Side-chain swaps in a nanobody designed against a DUF7770 protein

The starting design was a nanobody (VHH) modelled with its three binding loops against strands and neighbouring loops of the target, a DUF7770 domain-containing protein from Eurotiomycetidae. Nothing was measured; all structures and outcomes are computed predictions.

Target sequence: MSFNPVHFVPASEKASMLALPVRSILAVGHRQKADTNHWCLYLSTPQNTSVRIDCQPSYSVPSTVLPGGSKANVVISRLNCPVSMEAEKSFDLAVKPNLTAADVYNTIIEHNRHKYEFDSEGVGCRCWTSGQLDFLLQQQILTNASEVAAVKEGILKLWPAGTPLALDQGAYYQ

Starting design: DVQLVESGGGLVQPGGSLRLSCAASESIFRSGIMAWYRQGPGEQRELVAVILDSGRAFYADSVKGRFTISRDNAKNMVYLLMSNLRPEDTAVYYCNRYNREPWGQGTQVTVSS

Here is the predicted structure of the unmutated complex.
Amino acid sequence: MSFNPVHFVPASEKASMLALPVRSILAVGHRQKADTNHWCLYLSTPQNTSVRIDCQPSYSVPSTVLPGGSKANVVISRLNCPVSMEAEKSFDLAVKPNLTAADVYNTIIEHNRHKYEFDSEGVGCRCWTSGQLDFLLQQQILTNASEVAAVKEGILKLWPAGTPLALDQGAYYQ
Amino acid sequence: DVQLVESGGGLVQPGGSLRLSCAASESIFRSGIMAWYRQGPGEQRELVAVILDSGRAFYADSVKGRFTISRDNAKNMVYLLMSNLRPEDTAVYYCNRYNREPWGQGTQVTVSS
């Protein structure tokens, strides 16, 4: 039995989403009720729109590595805005020329970066996001290492206050 | 620390220009995302422009090419330069960090001949 962690929202727009040119990638921290931030990536697309790649706990699909955790859903959403209204901190990352959403998506899938899981408390998104930045830089999709370093430093803070926040942990499965 | 103070509004003829200013407290400004909204008589408040801490800006289609959002991080200021103003730009203008409390009192812009 195989679990497919990737979900397109709306599913009917998968092909049109993946065809979109990507002009930059935003790493964005969002306000949450607990003393933490949720981080995910926005692929900046034309006309102030975006494709959001968001790693979330499924809660219902049991983990295989982390005791009591759950496998992630990687939700890929078409948005008519550059970032969500819940955004609290953003970093703009330069990308290689002629990048499409398909290039980012296929690179993540081909390297099994979508096969991730959260711990029993449902935390791990900051770790996943930080790891994807390093990975996308290694894959030459992101082009500026100083920008990646700045985002990773920012992920270690609680926004908007800017106070230190220890990195959460997740795990990859096979 | 809850202050957002908009200024620079006024009465202007069609085709004219105005520059709005927003003074934000350091705690509001620190998160980095700032925006301008406007609300016409009897209307819902609508997004006009967004600026990220990088300086990257996004605009509503109705103002694209006519309005410019900018920021001065050293002074905790956000600006909206409005050019080629039209009667439909008449509204109270508010700055905010992405549609969130607190709101300032706003600044009235009236475009009329």
């Amino acid at each position: 039995m195989s679990f497919n962690p990737v979900h397109f929202v709306p599913a009917s727009e998968k092909a049109s989403m993946l065809a979109l040119p990507v002009r930059s990638i935003l790493a964005v921290g969002h306000r949450q009720k607990a003393d933490t931030n949720h981080w995910c990536l926005y692929l900046s697309t034309p006309q102030n729109t975006s494709v959001r790649i968001d790693c979330q706990p499924s809660y219902s699909v049991p983990s295989t590595v982390l005791p009591g955790g759950s496998k992630a859903n990687v939700v890929i959403s078409r948005l008519n805005c550059p970032v969500s209204m819940e955004a609290e901190k953003s970093f703009d990352l330069a990308v290689k020329p002629n990048l499409t959403a398909a290039d980012v998506y296929n690179t993540i899938i081909e390297h099994n970066r979508h096969k991730y899981e959260f711990d029993s408390e449902g935390v791990g998104c900051r770790c996943w996001t930080s790891g994807q930045l390093d990975f996308l830089l290694q894959q030459q999709i992101l082009t500026n290492a100083s920008e990646v370093a700045a985002v990773k430093e920012g992920i270690l803070k609680l926004w908007p206050a800017g106070t230190p926040l220890a990195l959460d942990q997740g795990a990859y499965y096979q | 620390d809850v202050q957002l103070v908009e200024s620079g509004g006024g009465l202007v003829q069609p085709g004219g220009s105005l520059r709005l200013s927003c003074a934000a407290s350091e705690s509001i400004f620190r998160s980095g995302i700032m925006a301008w909204y406007r609300q016409g008589p009897g209307e819902q408040r609508e997004l006009v422009a967004v600026i990220l801490d990088s300086g990257r800006a996004f605009y509503a289609d109705s103002v694209k090419g006519r309005f410019t959002i900018s920021r001065d991080n050293a002074k905790n200021m956000v600006y909206l330069l409005m050019s080629n103003l039209r009667p439909e730009d008449t509204a109270v203008y508010y700055c905010n960090r992405y549609n969130r409390e607190p709101w300032g009192q706003g600044t009235q812009v009236t475009v009329s001949s």

Numbering is sequential along each chain, and residues are the binder's unless labelled as the target's. In CDR1, Ile33 rested on target Ala87. In CDR2, Asp53 and Arg56 formed salt bridges with target Lys89 and Asp92, respectively, while Leu52 met target Leu26 and Phe58 covered target Asn48 and Pro82. In CDR3, Arg97 through Arg100 lay along target Val83 to Glu88, near target Arg31.

Round 1 swapped Ile28 to Thr and Arg100 to Thr. Ile28 had no lasting contact; Arg100 bridged to target Glu88, hydrogen-bonded to the backbone of target Met85 to Ala87, and pressed against target Arg31. With these swaps, predicted affinity climbed, and the variant became the parent, the design on which further swaps were made. Thr28 stayed free, Thr100 still touched target Arg31, Ile33 gained target Glu88 and Lys89, and Asp53 bonded to the backbone of target Ser90. Relieving repulsion between the arginines may have outweighed the lost bonds.

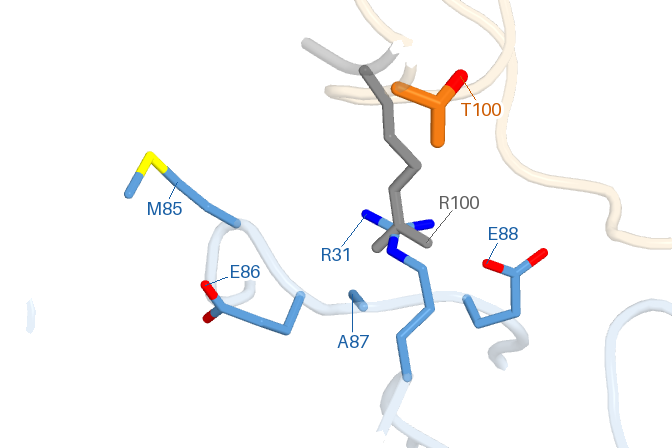
Arg100 to Thr, with the old side chain gray, the new one orange, and target residues including Arg31 and Glu88 blue. These views use one predicted model apiece and draw its polar contacts as dashes; the text follows the consensus of the predictions, so the two can differ.

Round 2 swapped Ile33 to Pro and Arg56 to Asn. Ile33 lay across target Ala87 to Lys89, and Arg56 bonded to target Ser24, Ser44 and Asp92. Judged against the parent, the modelled hold was looser. Pro33 kept only target Ala87, Asn56 kept only a hydrogen bond to target Asp92, and Leu52, Tyr98 and Asn99 also lost contacts. Both replacements probably lacked the necessary reach.

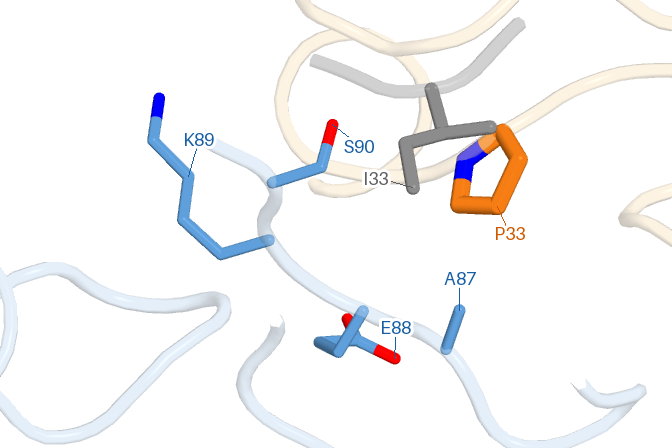
Ile33 to Pro, beside target Ala87 to Ser90.

Round 3 swapped Arg30 to Ser and Phe58 to Leu. Arg30 grazed target Lys89, and Phe58 covered target Asn48 and Pro82. Affinity was expected to decrease sharply. The variant could not be placed reliably, so losing a flat ring against the target's proline is only a possible explanation.

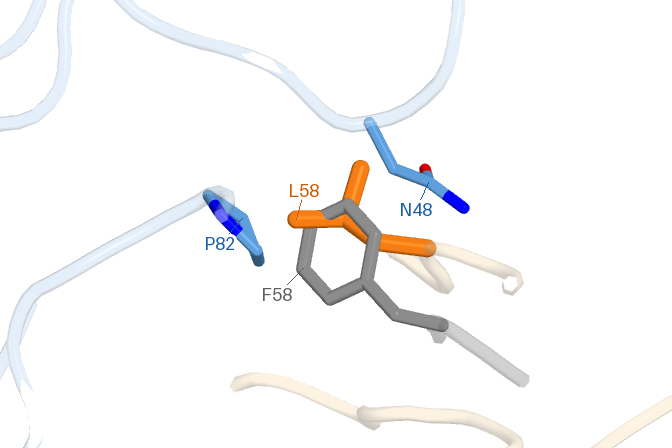
Phe58 to Leu, with target Asn48 and Pro82.

Round 4 swapped Ile33 to His and Tyr98 to Asp. Ile33 spanned target Ala87 to Lys89; Tyr98 touched target Ala87 and made a backbone hydrogen bond to target Arg31. With this pair, computed affinity fell steeply. No dependable binding position emerged, perhaps because more polar groups replaced two packing surfaces.

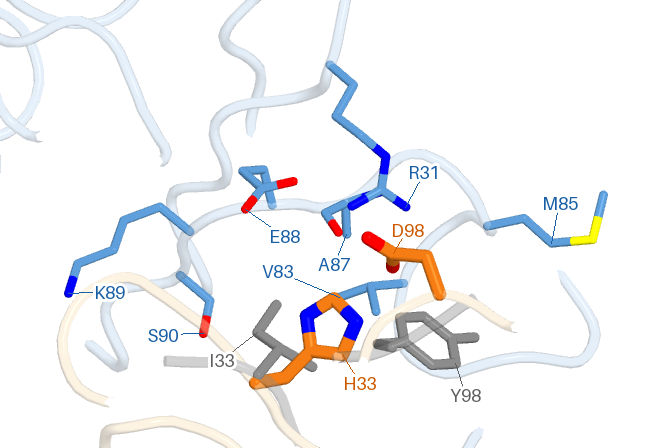
Tyr98 to Asp and Ile33 to His, overlaid on the parent's pose near target Arg31, Met85 and Ala87.

Round 5 swapped Tyr59 to Asp and Asn99 to Gly. Tyr59 brushed target Asn48, while Asn99 leaned on target Met85 and bonded to its backbone. Relative to the parent, the predicted hold was firmer, and both swaps were kept. Asp59 still brushed target Asn48, and Gly99 only skimmed target Arg31 and Met85. These contacts do not explain the gain, though glycine may let CDR3 settle with less strain.

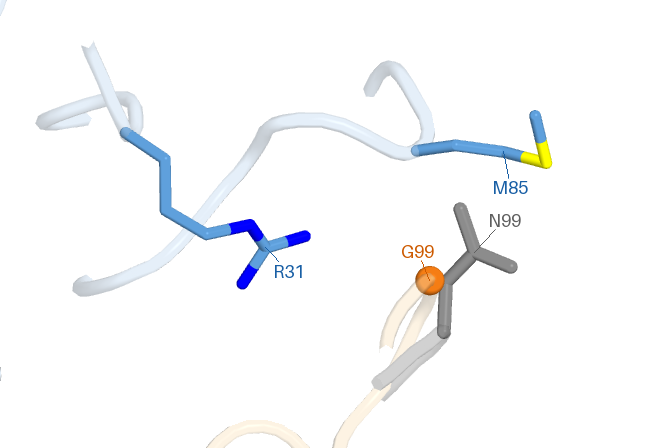
Asn99 to Gly, near target Arg31 and Met85.

Round 6 swapped Arg97 to Glu and Tyr98 to Val. Arg97 paired with target Glu88; Tyr98 lay along target Val83 to Met85 and bonded to target Arg31 and Val83. A large decrease in affinity was predicted, and the pose was uncertain. Glu97 would probably repel target Glu88, and valine would cover less surface than tyrosine.

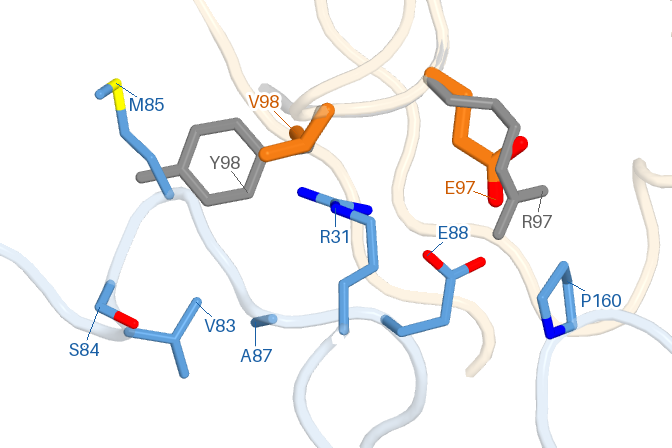
Tyr98 to Val and Arg97 to Glu, overlaid on the parent's pose near target Val83, Met85 and Glu88.

Round 7 swapped Asp53 to Ser and Thr100 to Arg. Asp53 engaged target Lys89 and Ser90, and Thr100 rested on target Arg31. With these swaps, modelled affinity slipped. Ser53 hardly reached its partners, Arg56 lost its salt bridge, and Tyr98 lost its bond to target Arg31. Arg100 recovered its original bonds, which apparently could not offset the lost charge pairs and renewed repulsion.

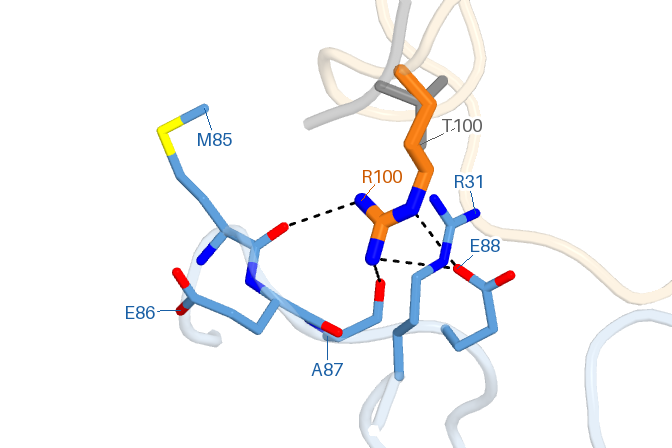
Thr100 to Arg, with target Arg31 and Met85 to Glu88.

Round 8 swapped Ile33 to Val and Thr100 to Tyr. The old residues touched target Ala87 to Lys89 and target Arg31, respectively. Compared with the parent, the computed hold was far looser. Val33 retained only target Ala87, and Tyr100 found no stable partner. Arg97 now sat near the like-charged target Arg31, and Arg56 lost target Ser44 while settling against target Asp92. Poorer packing at either swapped site could be responsible.

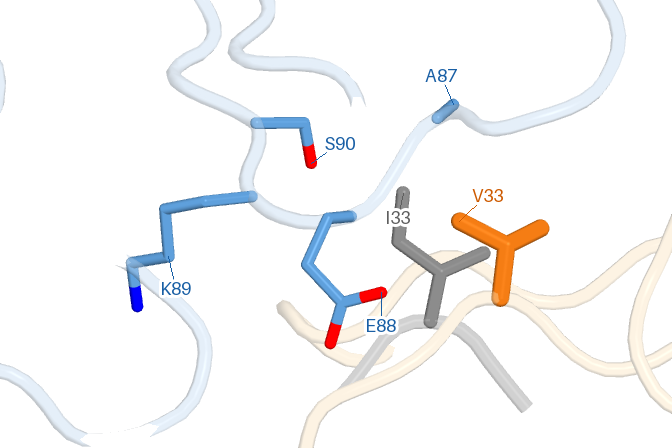
Ile33 to Val, beside target Ala87 to Ser90.

Round 9 swapped Phe58 to Leu and Tyr98 to Leu. Their rings had covered target Asn48 and Pro82, and target Val83 to Met85, respectively. Affinity was predicted to decrease greatly. No trustworthy pose remained, suggesting that hydrophobicity alone could not replace a ring at one or both sites.

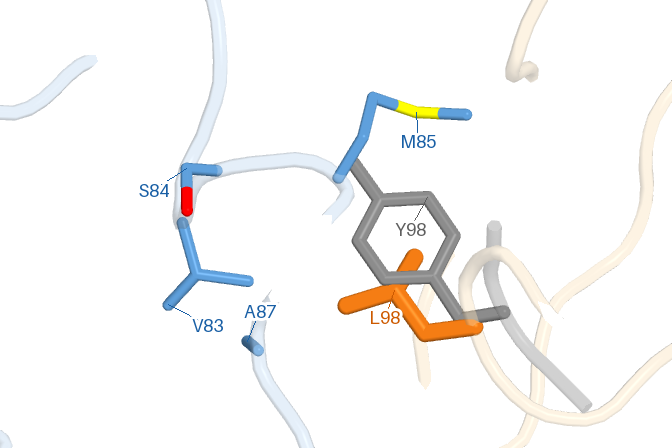
Tyr98 to Leu, with target Val83 to Met85 and Ala87.

Round 10 swapped Ile33 to Val and Phe58 to Tyr. Ile33 spanned target Ala87 to Lys89, and Phe58 met target Asn48 and Pro82. With both changes, predicted affinity dropped sharply. Tyr58 kept those partners, whereas Val33 merely grazed target Ala87 and Glu88. Together with round 8, this casts suspicion on the shorter valine, although a cost from tyrosine's hydroxyl cannot be excluded.

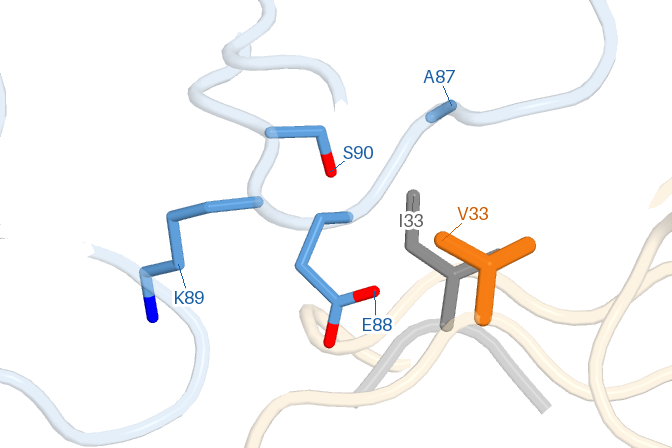
Ile33 to Val, with target Ala87, Glu88, Lys89 and Ser90.

Round 11 swapped Ser31 to Ile and Arg97 to Met. Ser31 sat against target Trp159 and Pro160, and Arg97 paired with target Glu88. Set against the parent, the modelled hold was looser. Neither replacement maintained a contact. Methionine cannot form a salt bridge, and isoleucine may not fit where serine did.

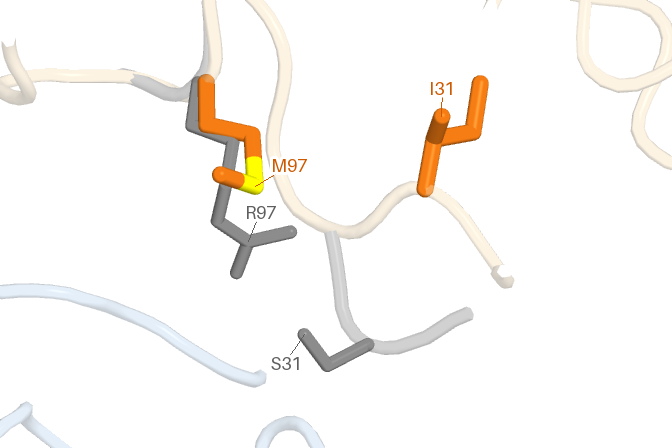
Ser31 to Ile and Arg97 to Met, with the parent overlaid on the new pose and no target residue near enough to draw.

Round 12 swapped Gly99 to Asn and Thr100 to Arg. Gly99 skimmed target Arg31 and Met85, and Thr100 rested on target Arg31. Affinity was expected to decrease. Asn99 met target Met85 and Arg100 regained its bonds, but Tyr98 traded its bond to target Arg31 for contact with target Ala87. As in round 7, placing arginine beside arginine may have disturbed the loop.

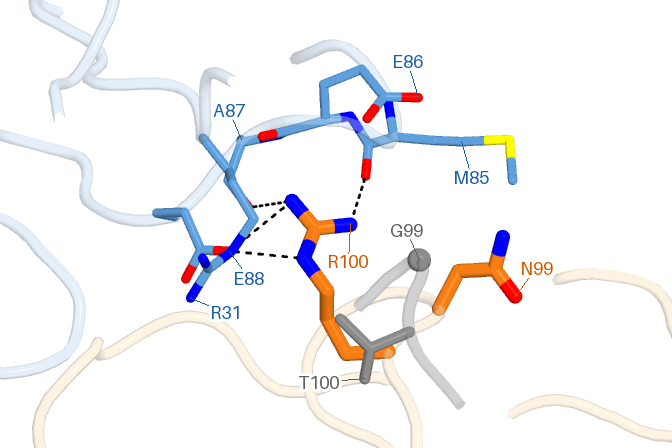
Thr100 to Arg and Gly99 to Asn, near target Arg31 and Met85 to Glu88.

Round 13 swapped Arg30 to Ser and Phe58 to Trp. Arg30 bonded to the backbone of target Ala161, and Phe58 covered target Asn48 and Pro82. With these swaps, computed affinity climbed, giving a new parent. Ser30 had no lasting contact, while Trp58 kept the same partners, plausibly covering them more fully. Because round 3 also carried Ser30, Leu58 was the likelier cause of that earlier loss.

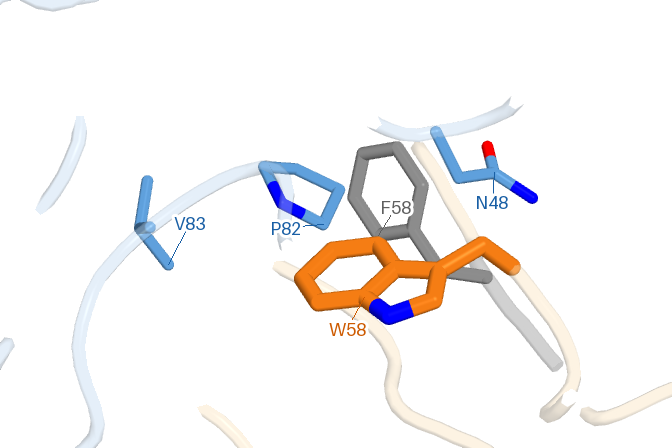
Phe58 to Trp, with target Asn48, Pro82 and Val83.

Round 14 swapped Ile33 to Met and Asp59 to Leu. Ile33 lay across target Ala87 to Lys89, whereas Asp59 had no regular partner. Judged against the parent, the predicted hold was far looser. The pose was unresolved; flexible methionine may lack isoleucine's fit, but Leu59 could also have contributed.

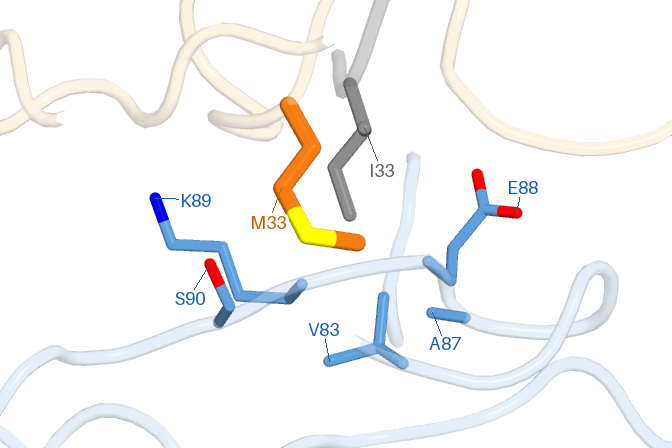
Ile33 to Met, near target Val83 and Ala87 to Ser90.

Round 15 swapped Arg56 to Tyr and Trp58 to Met. Arg56 bonded to target Ser24, Ser44 and Asp92, and Trp58 covered target Asn48 and Pro82. Affinity was predicted to decrease steeply. No convincing arrangement was found, possibly because CDR2 lost both a charge pair and its ring against the target's proline.

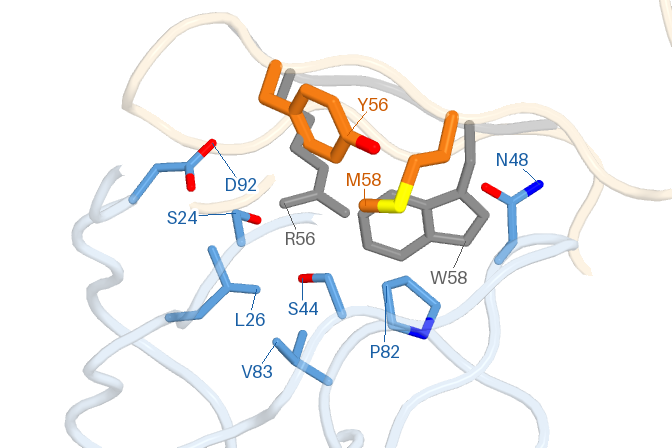
Arg56 to Tyr and Trp58 to Met, with target Ser24, Ser44, Asn48, Pro82 and Asp92.

Round 16 swapped Asp59 to Gln and Thr100 to Ser. Asp59 had no stable contact, and Thr100 touched target Arg31. With this pair, modelled affinity slipped. Neither new residue engaged the target, Leu52 left target Leu26, and Arg97 came near target Arg31. Threonine's methyl group may supply packing that serine cannot, though the lost negative charge might also matter.

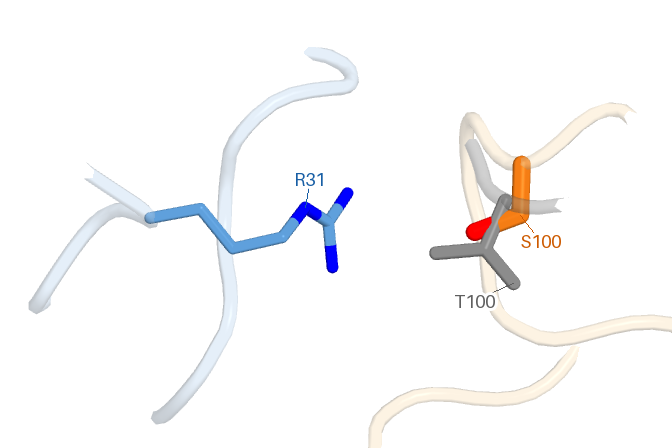
Thr100 to Ser, with target Arg31.

Round 17 swapped Ser31 to Asn and Gly99 to Asn. Ser31 grazed target Lys89, and Gly99 skimmed target Arg31 and Met85. Relative to the parent, the computed hold was looser. Asn31 remained marginal and Asn99 bonded to the backbone of target Met85, but Arg56 lost its bonds to target Ser24 and Asp92, and Tyr98 its bond to target Val83. The local gain may have shifted more valuable contacts out of register.

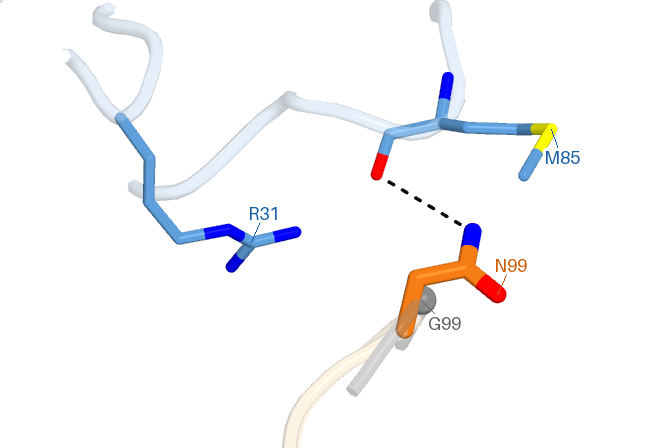
Gly99 to Asn, near target Arg31 and Met85.

The best design came from round 13 and carried Thr28, Ser30, Trp58, Asp59, Gly99 and Thr100. It was predicted to bind far better than the starting design, with moderate confidence in the interface.

Final design: DVQLVESGGGLVQPGGSLRLSCAASESTFSSGIMAWYRQGPGEQRELVAVILDSGRAWDADSVKGRFTISRDNAKNMVYLLMSNLRPEDTAVYYCNRYGTEPWGQGTQVTVSS

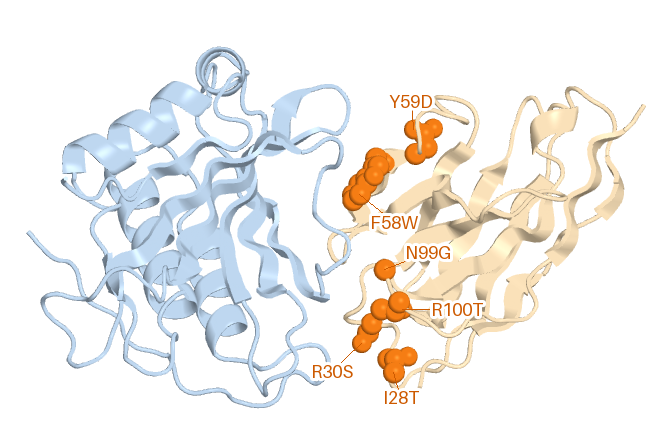
The final complex, with the target pale blue, the binder pale orange, and side chains that differ from the start as orange spheres.

Because swaps came in pairs, preferences at single positions remain inferences. The predictions favor isoleucine at 33 across target Ala87 to Lys89, a broad ring such as tryptophan at 58 over target Asn48 and Pro82, and tyrosine at 98 along target Val83 to Met85. They also favor complementary charges: Asp53 with target Lys89, Arg56 with target Asp92, and Arg97 with target Glu88. Near target Arg31, they prefer glycine at 99 and a compact, neutral threonine at 100. They disfavor reshaping Ile33, replacing the interface rings with nonaromatic side chains, breaking those charge pairs, and placing arginine at 100, even though it adds hydrogen bonds.